# An antibody Fv against a plant SAM domain

The binder covers a mostly helical surface on a SAM domain-containing protein from the flowering plant group Mesangiospermae. Two stretches of the target form this site, with exposed leucines lying among glutamines and charged residues.

Target, possibly one domain of the full protein: MIGQKFSKPQSEDTYYSRTRSMLQQLGLQKYEKNFKKGLLTDQTLPLLTDSALRDVKIPPGPRLLILDQIKRDPELVQAK

Starting Fv: VH: QVQLVQSGAEVKKPGASVKVSCKASGYTFTDYYIHWVRQAPGQGLEWMGWIYPKIGVTNYAQKFQGRVTMTRDTSISTAYMELSRLRSDDTAVYYCARNLDHDSVLYLLTLAYWGQGTLVTVSS VL: DIQMTQSPSSLSASVGDRVTITCRASQSISSGLNWYQQKPGKAPKLLIYAASSLQSGVPSRFSGSGSGTDFTLTISSLQPEDFATYYCQQSFSAPATFGQGTKVEIK

Numbering is sequential along each chain. All structures and outcomes here come from computation, so real binding may differ. Each design adds swaps to the reference, meaning the best design so far, initially the starting Fv.

## CDR-H3 and its neighbours

The first design makes heavy-chain V105E/L109Q, and predicted affinity declines steeply from the reference. V105 rests against target M22, Q25 and Q69 and forms a backbone hydrogen bond with D73. Glutamate loses all this and sits near target E75, where like charges probably repel. Q109 trades leucine's packing against target Q25 for a hydrogen bond to its backbone.

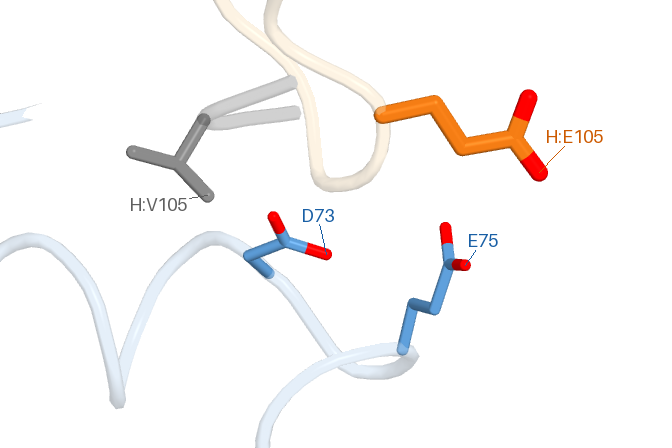
Heavy-chain V105E near target D73 and E75, with the old binder laid onto the new pose, the old side chain gray, the new one orange and target residues blue. These views use one predicted model apiece and draw its polar contacts as dashes; a bond that most other predictions lack is treated as absent in the text.

Under heavy-chain Y33D/L109M, predicted binding is severely impaired. In the reference, Y33 grazes target L26, L65, Q69 and R72, while L109 leans on Q25. The variant cannot be placed reliably, so we have no new contacts to interpret.

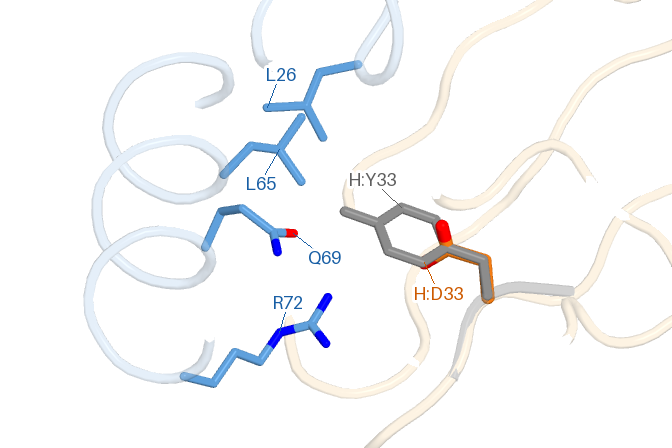
Heavy-chain Y33D, laid onto the earlier pose, with target L26, L65, Q69 and R72.

If you make heavy-chain V57I/L106H, predicted binding goes up, and this design becomes the reference. Isoleucine keeps valine's contacts with target G61 and L65, and its extra carbon may fill that nonpolar spot better. H106, like the leucine, only brushes target S21 and Q25. Light-chain S93 also gains packing against target Q24. Neither swap is isolated.

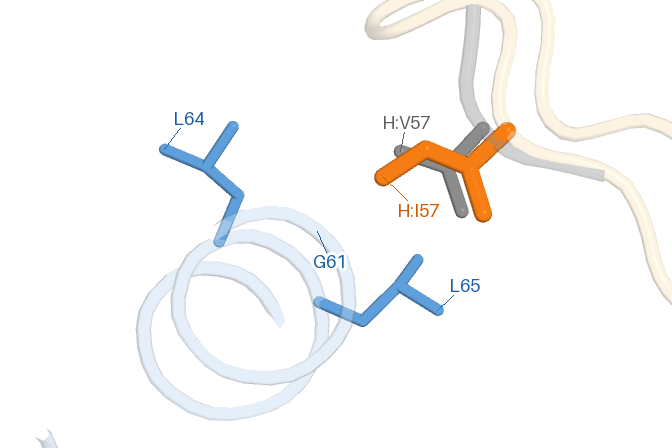
Heavy-chain V57I beside target G61, L64 and L65.

When heavy-chain H102K/H106Q is applied, binding should persist about unchanged, and the reference stays. K102 retains the backbone hydrogen bond with target R72, while Q106 lightly touches target Q25 and E75. Both side chains seem peripheral.

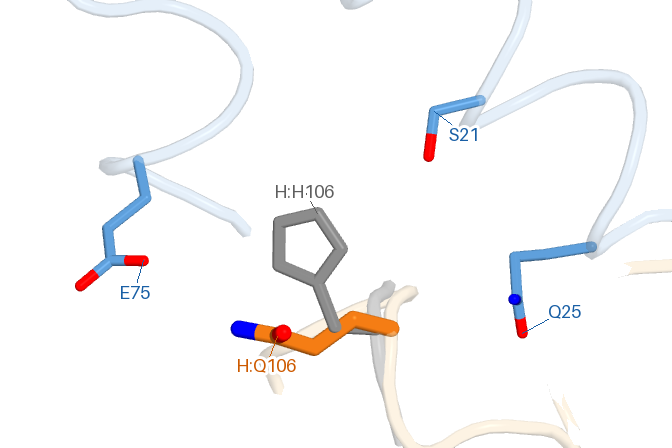
Heavy-chain H106Q with target S21, Q25 and E75.

## Around target Q25 and L26

For heavy-chain Y33W/L109K, the predicted affinity is far below the reference. W33 turns tyrosine's glancing contact into packing against target L26 and L65, and K109 adds hydrogen bonds to target Q25 while still lying against it. Light-chain S93 loses its packing with target Q24, but the contacts do not explain so large a fall.

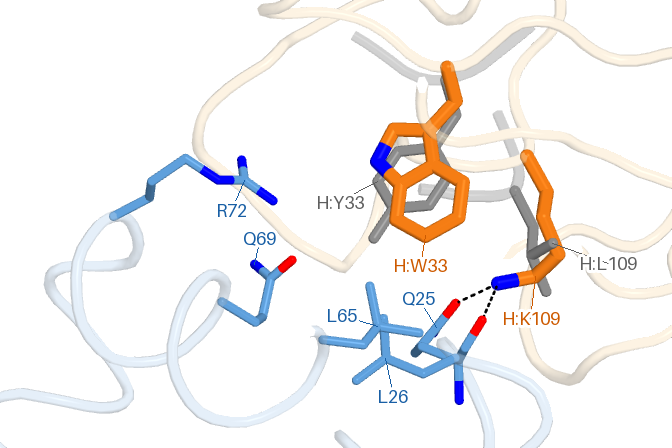
Heavy-chain Y33W/L109K with target Q25, L26 and L65.

Binding under heavy-chain W50Y/D103T is predicted to improve, and both swaps enter the reference. Y50 keeps an aromatic ring against target L26 and adds a hydrogen bond to its backbone. Heavy-chain Y33 now settles against L26 too, and heavy-chain N59 bonds to the backbone of target L26 and G27. T103 keeps aspartate's backbone hydrogen bond with target Q69. The smaller ring at 50 plausibly lets its neighbours close in, though the threonine may also contribute.

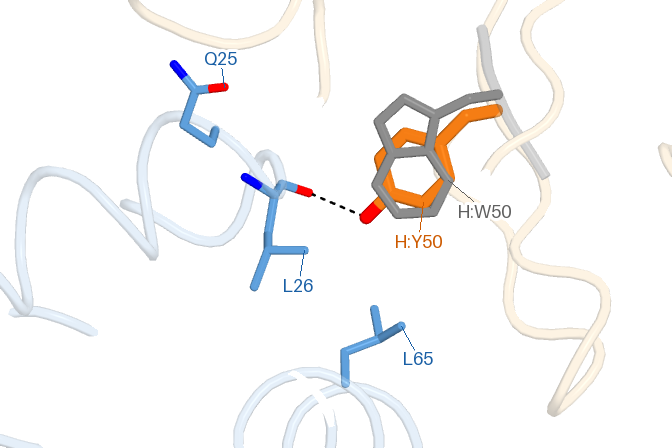
Heavy-chain W50Y beside target Q25, L26 and L65.

If you combine heavy-chain H102R with light-chain G32N, predicted binding stays put, as does the reference. R102 brings a positive charge near target R72 but keeps the backbone hydrogen bond, which any of the side chains tried here appears to allow. Light-chain N32 just reaches target Q25, where glycine has no steady contact.

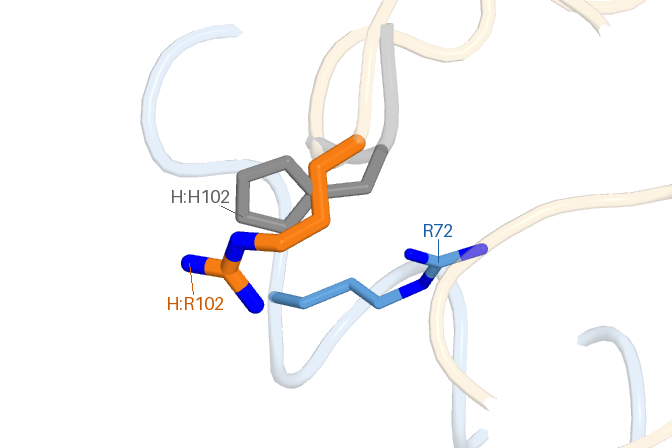
Heavy-chain H102R next to target R72.

When heavy-chain Y33R/I57N is applied, binding should weaken greatly. R33 only skims target L26, which tyrosine presses against, and N57 keeps target L65 but loses G61. Heavy-chain Y50 also loses its packing with L26, and heavy-chain N59 its bonds to the target backbone. Polar replacements seem a poor match for this leucine surface.

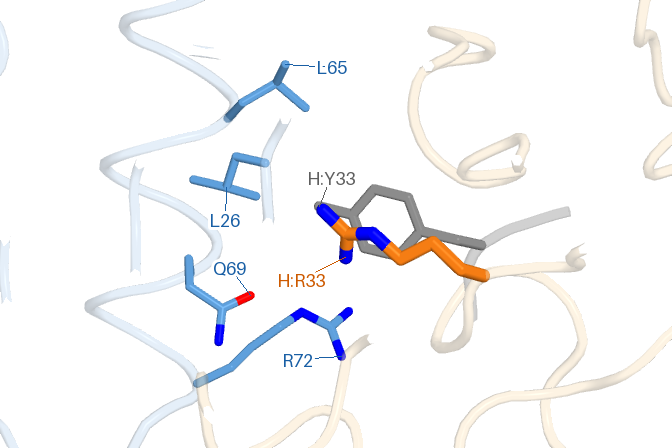
Heavy-chain Y33R with target L26, L65, Q69 and R72.

## CDR-H2 and the adjoining loops

Heavy-chain Y52S/I55L brings a predicted improvement in affinity and becomes the reference. Y52 lies against target L65, D68 and R72 and hydrogen bonds to the last two, whereas serine hardly reaches L65. L55 keeps isoleucine's contacts with target L64 and L65 and extends to D68, against which heavy-chain K54 now packs as well. Removing the ring may let the loop sit closer. Notice that a design can lose hydrogen bonds and still come out ahead.

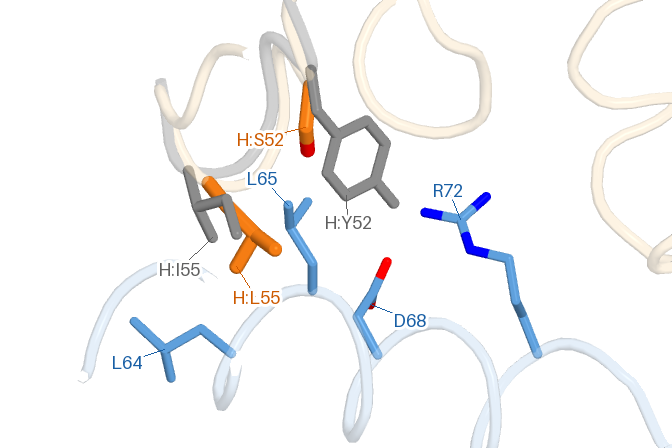
Heavy-chain Y52S/I55L along target L64, L65, D68 and R72.

Under heavy-chain N59D/Y107K, modelled binding is badly impaired. N59 hydrogen bonds to the backbone of target L26 and G27, while Y107 only grazes Q25. Aspartate lacks the amide's ability to donate hydrogen bonds, a possible cause, but the variant's pose is too uncertain to check.

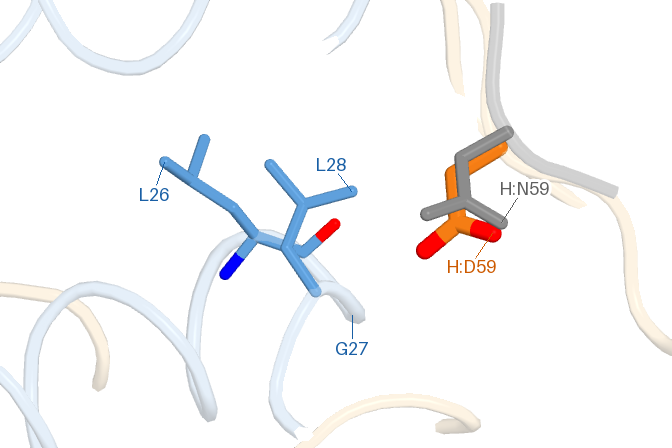
Heavy-chain N59D, laid onto the earlier pose, beside target L26, G27 and L28.

If you make heavy-chain Y50I/V105P, predicted binding drops sharply. I50 has no steady contact, giving up both packing and hydrogen bonding with target L26. P105 shifts from target M22 and Q25 toward Q69 and D73. It also loses the backbone hydrogen bond with D73, perhaps because proline has no backbone NH. New contacts elsewhere, including heavy-chain Y33 bonding to target Q69, evidently do not compensate.

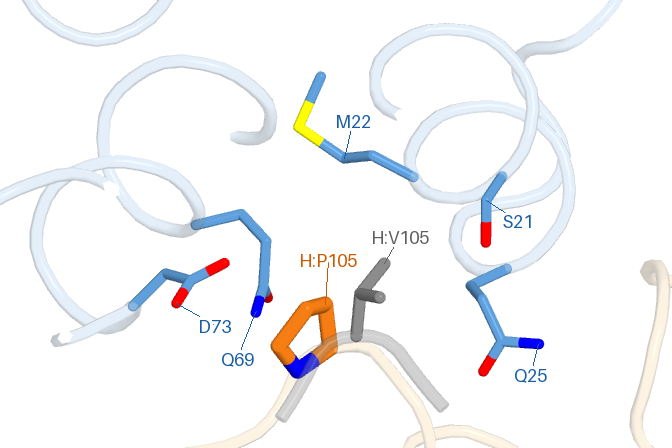
Heavy-chain V105P with target M22, Q25, Q69 and D73.

When heavy-chain Y33S and light-chain F92G are applied, binding is expected to weaken severely. The swaps remove rings that rest on target L26 and L65 and on target Q24, respectively. Lost packing is a reasonable guess at the cause, although no dependable pose emerges.

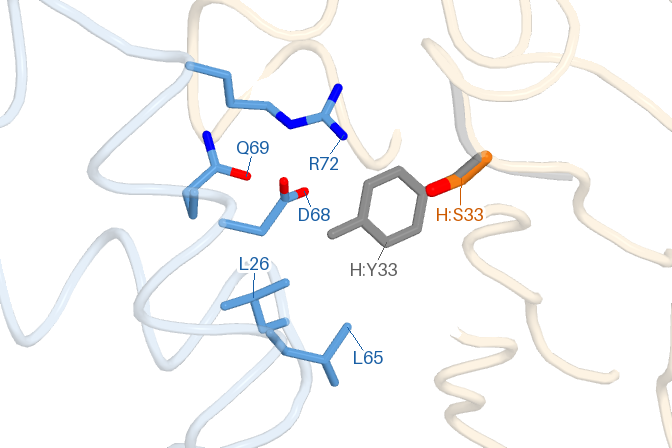
Heavy-chain Y33S, laid onto the earlier pose, near target L26, L65, Q69 and R72.

With heavy-chain S52L/L109W, predicted affinity falls far below the reference. L52 makes firmer contact with target L65 than serine does, and W109 adds a hydrogen bond to the backbone of target Q25. Meanwhile, heavy-chain Y33, K54 and L55 lose packing against target L26, D68 and L65, respectively. The added bulk may crowd these neighbours out.

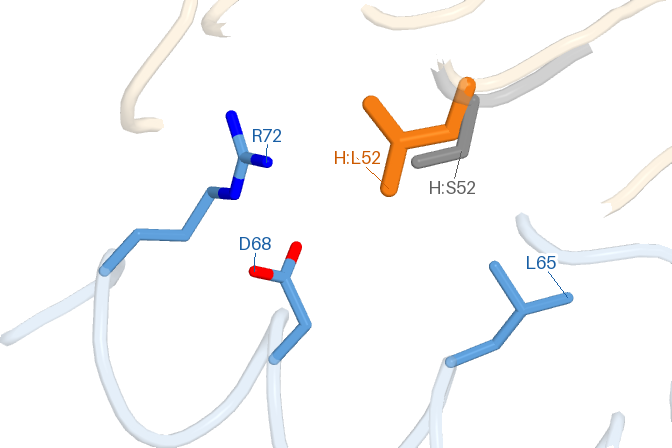
Heavy-chain S52L with target L65, D68 and R72.

## The rim and centre of the site

Binding under heavy-chain K54D with light-chain A94G is predicted to be impaired. K54 forms a salt bridge with target D68, despite lying near K71 and R72. Aspartate replaces that bridge with a like-charge pairing. Light-chain G94 keeps alanine's backbone hydrogen bonds with target Q24 and Q29, so the charge reversal is the likelier cause, though glycine could also loosen its loop.

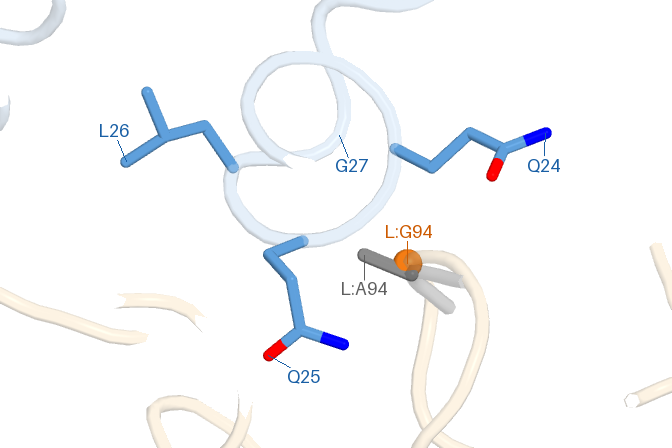
Light-chain A94G beside target Q24, Q25, L26 and G27.

If you make heavy-chain Y33A/Y50W, predicted binding goes down. A33 loses tyrosine's contacts with target L26 and L65. W50 still rests against L26 but no longer bonds to its backbone. This fits the earlier gain with W50Y, although either swap could contribute to the decline.

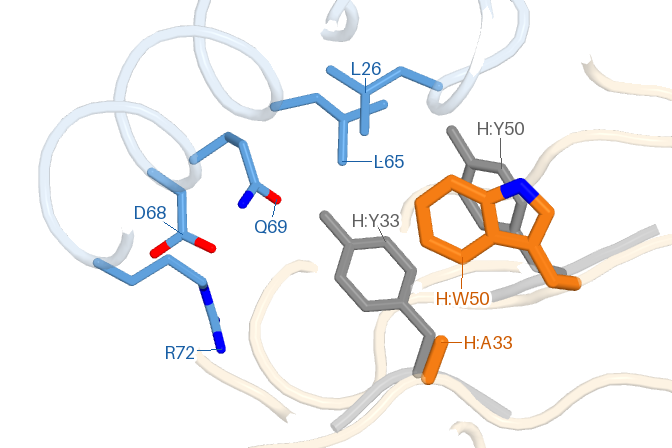
Heavy-chain Y33A/Y50W with target L26, L65, D68, Q69 and R72.

## What this target asks of a binder

The best design overall carries heavy-chain W50Y/Y52S/I55L/V57I/D103T/L106H. It is predicted to bind far better than the starting Fv, and its interface is modelled with confidence.

Final Fv: VH: QVQLVQSGAEVKKPGASVKVSCKASGYTFTDYYIHWVRQAPGQGLEWMGYISPKLGITNYAQKFQGRVTMTRDTSISTAYMELSRLRSDDTAVYYCARNLDHTSVHYLLTLAYWGQGTLVTVSS VL: DIQMTQSPSSLSASVGDRVTITCRASQSISSGLNWYQQKPGKAPKLLIYAASSLQSGVPSRFSGSGSGTDFTLTISSLQPEDFATYYCQQSFSAPATFGQGTKVEIK

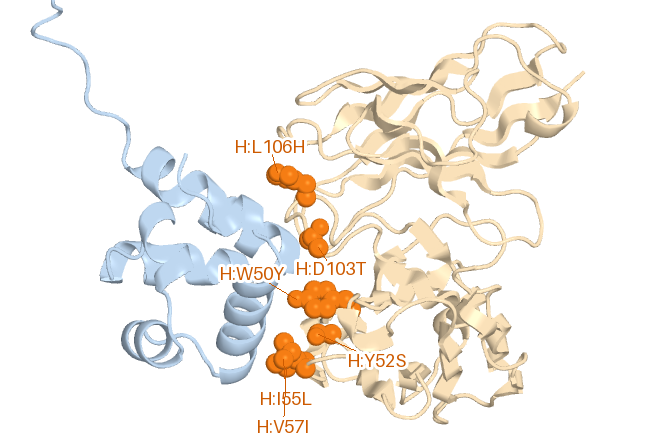
The whole final complex, with the target pale blue, the binder pale orange and side chains that differ from the start as orange spheres.

The predictions favor nonpolar cover for target L26, L64 and L65, supplied by heavy-chain Y33, Y50, L55, I57 and L108, with a small serine at heavy-chain 52. They also favor well-placed polar partners: heavy-chain Y50 and N59 for the backbone at target L26 and G27, and heavy-chain K54 for target D68.

Around target M22 and Q25, the favored side chains are aliphatic, namely heavy-chain V105 and L109. Light-chain residues 91 to 94 hold target Q24, Q25 and Q29, largely through backbone hydrogen bonds, with F92 and S93 adding packing. Heavy-chain 102 and 106 appear to tolerate variety.

The predictions discourage acidic residues at heavy-chain 54, 59 and 105, and every design replacing heavy-chain Y33 or L109 fares worse. Because the swaps come in pairs, these warnings are inferences, and they support keeping those residues even when a replacement offers extra contacts.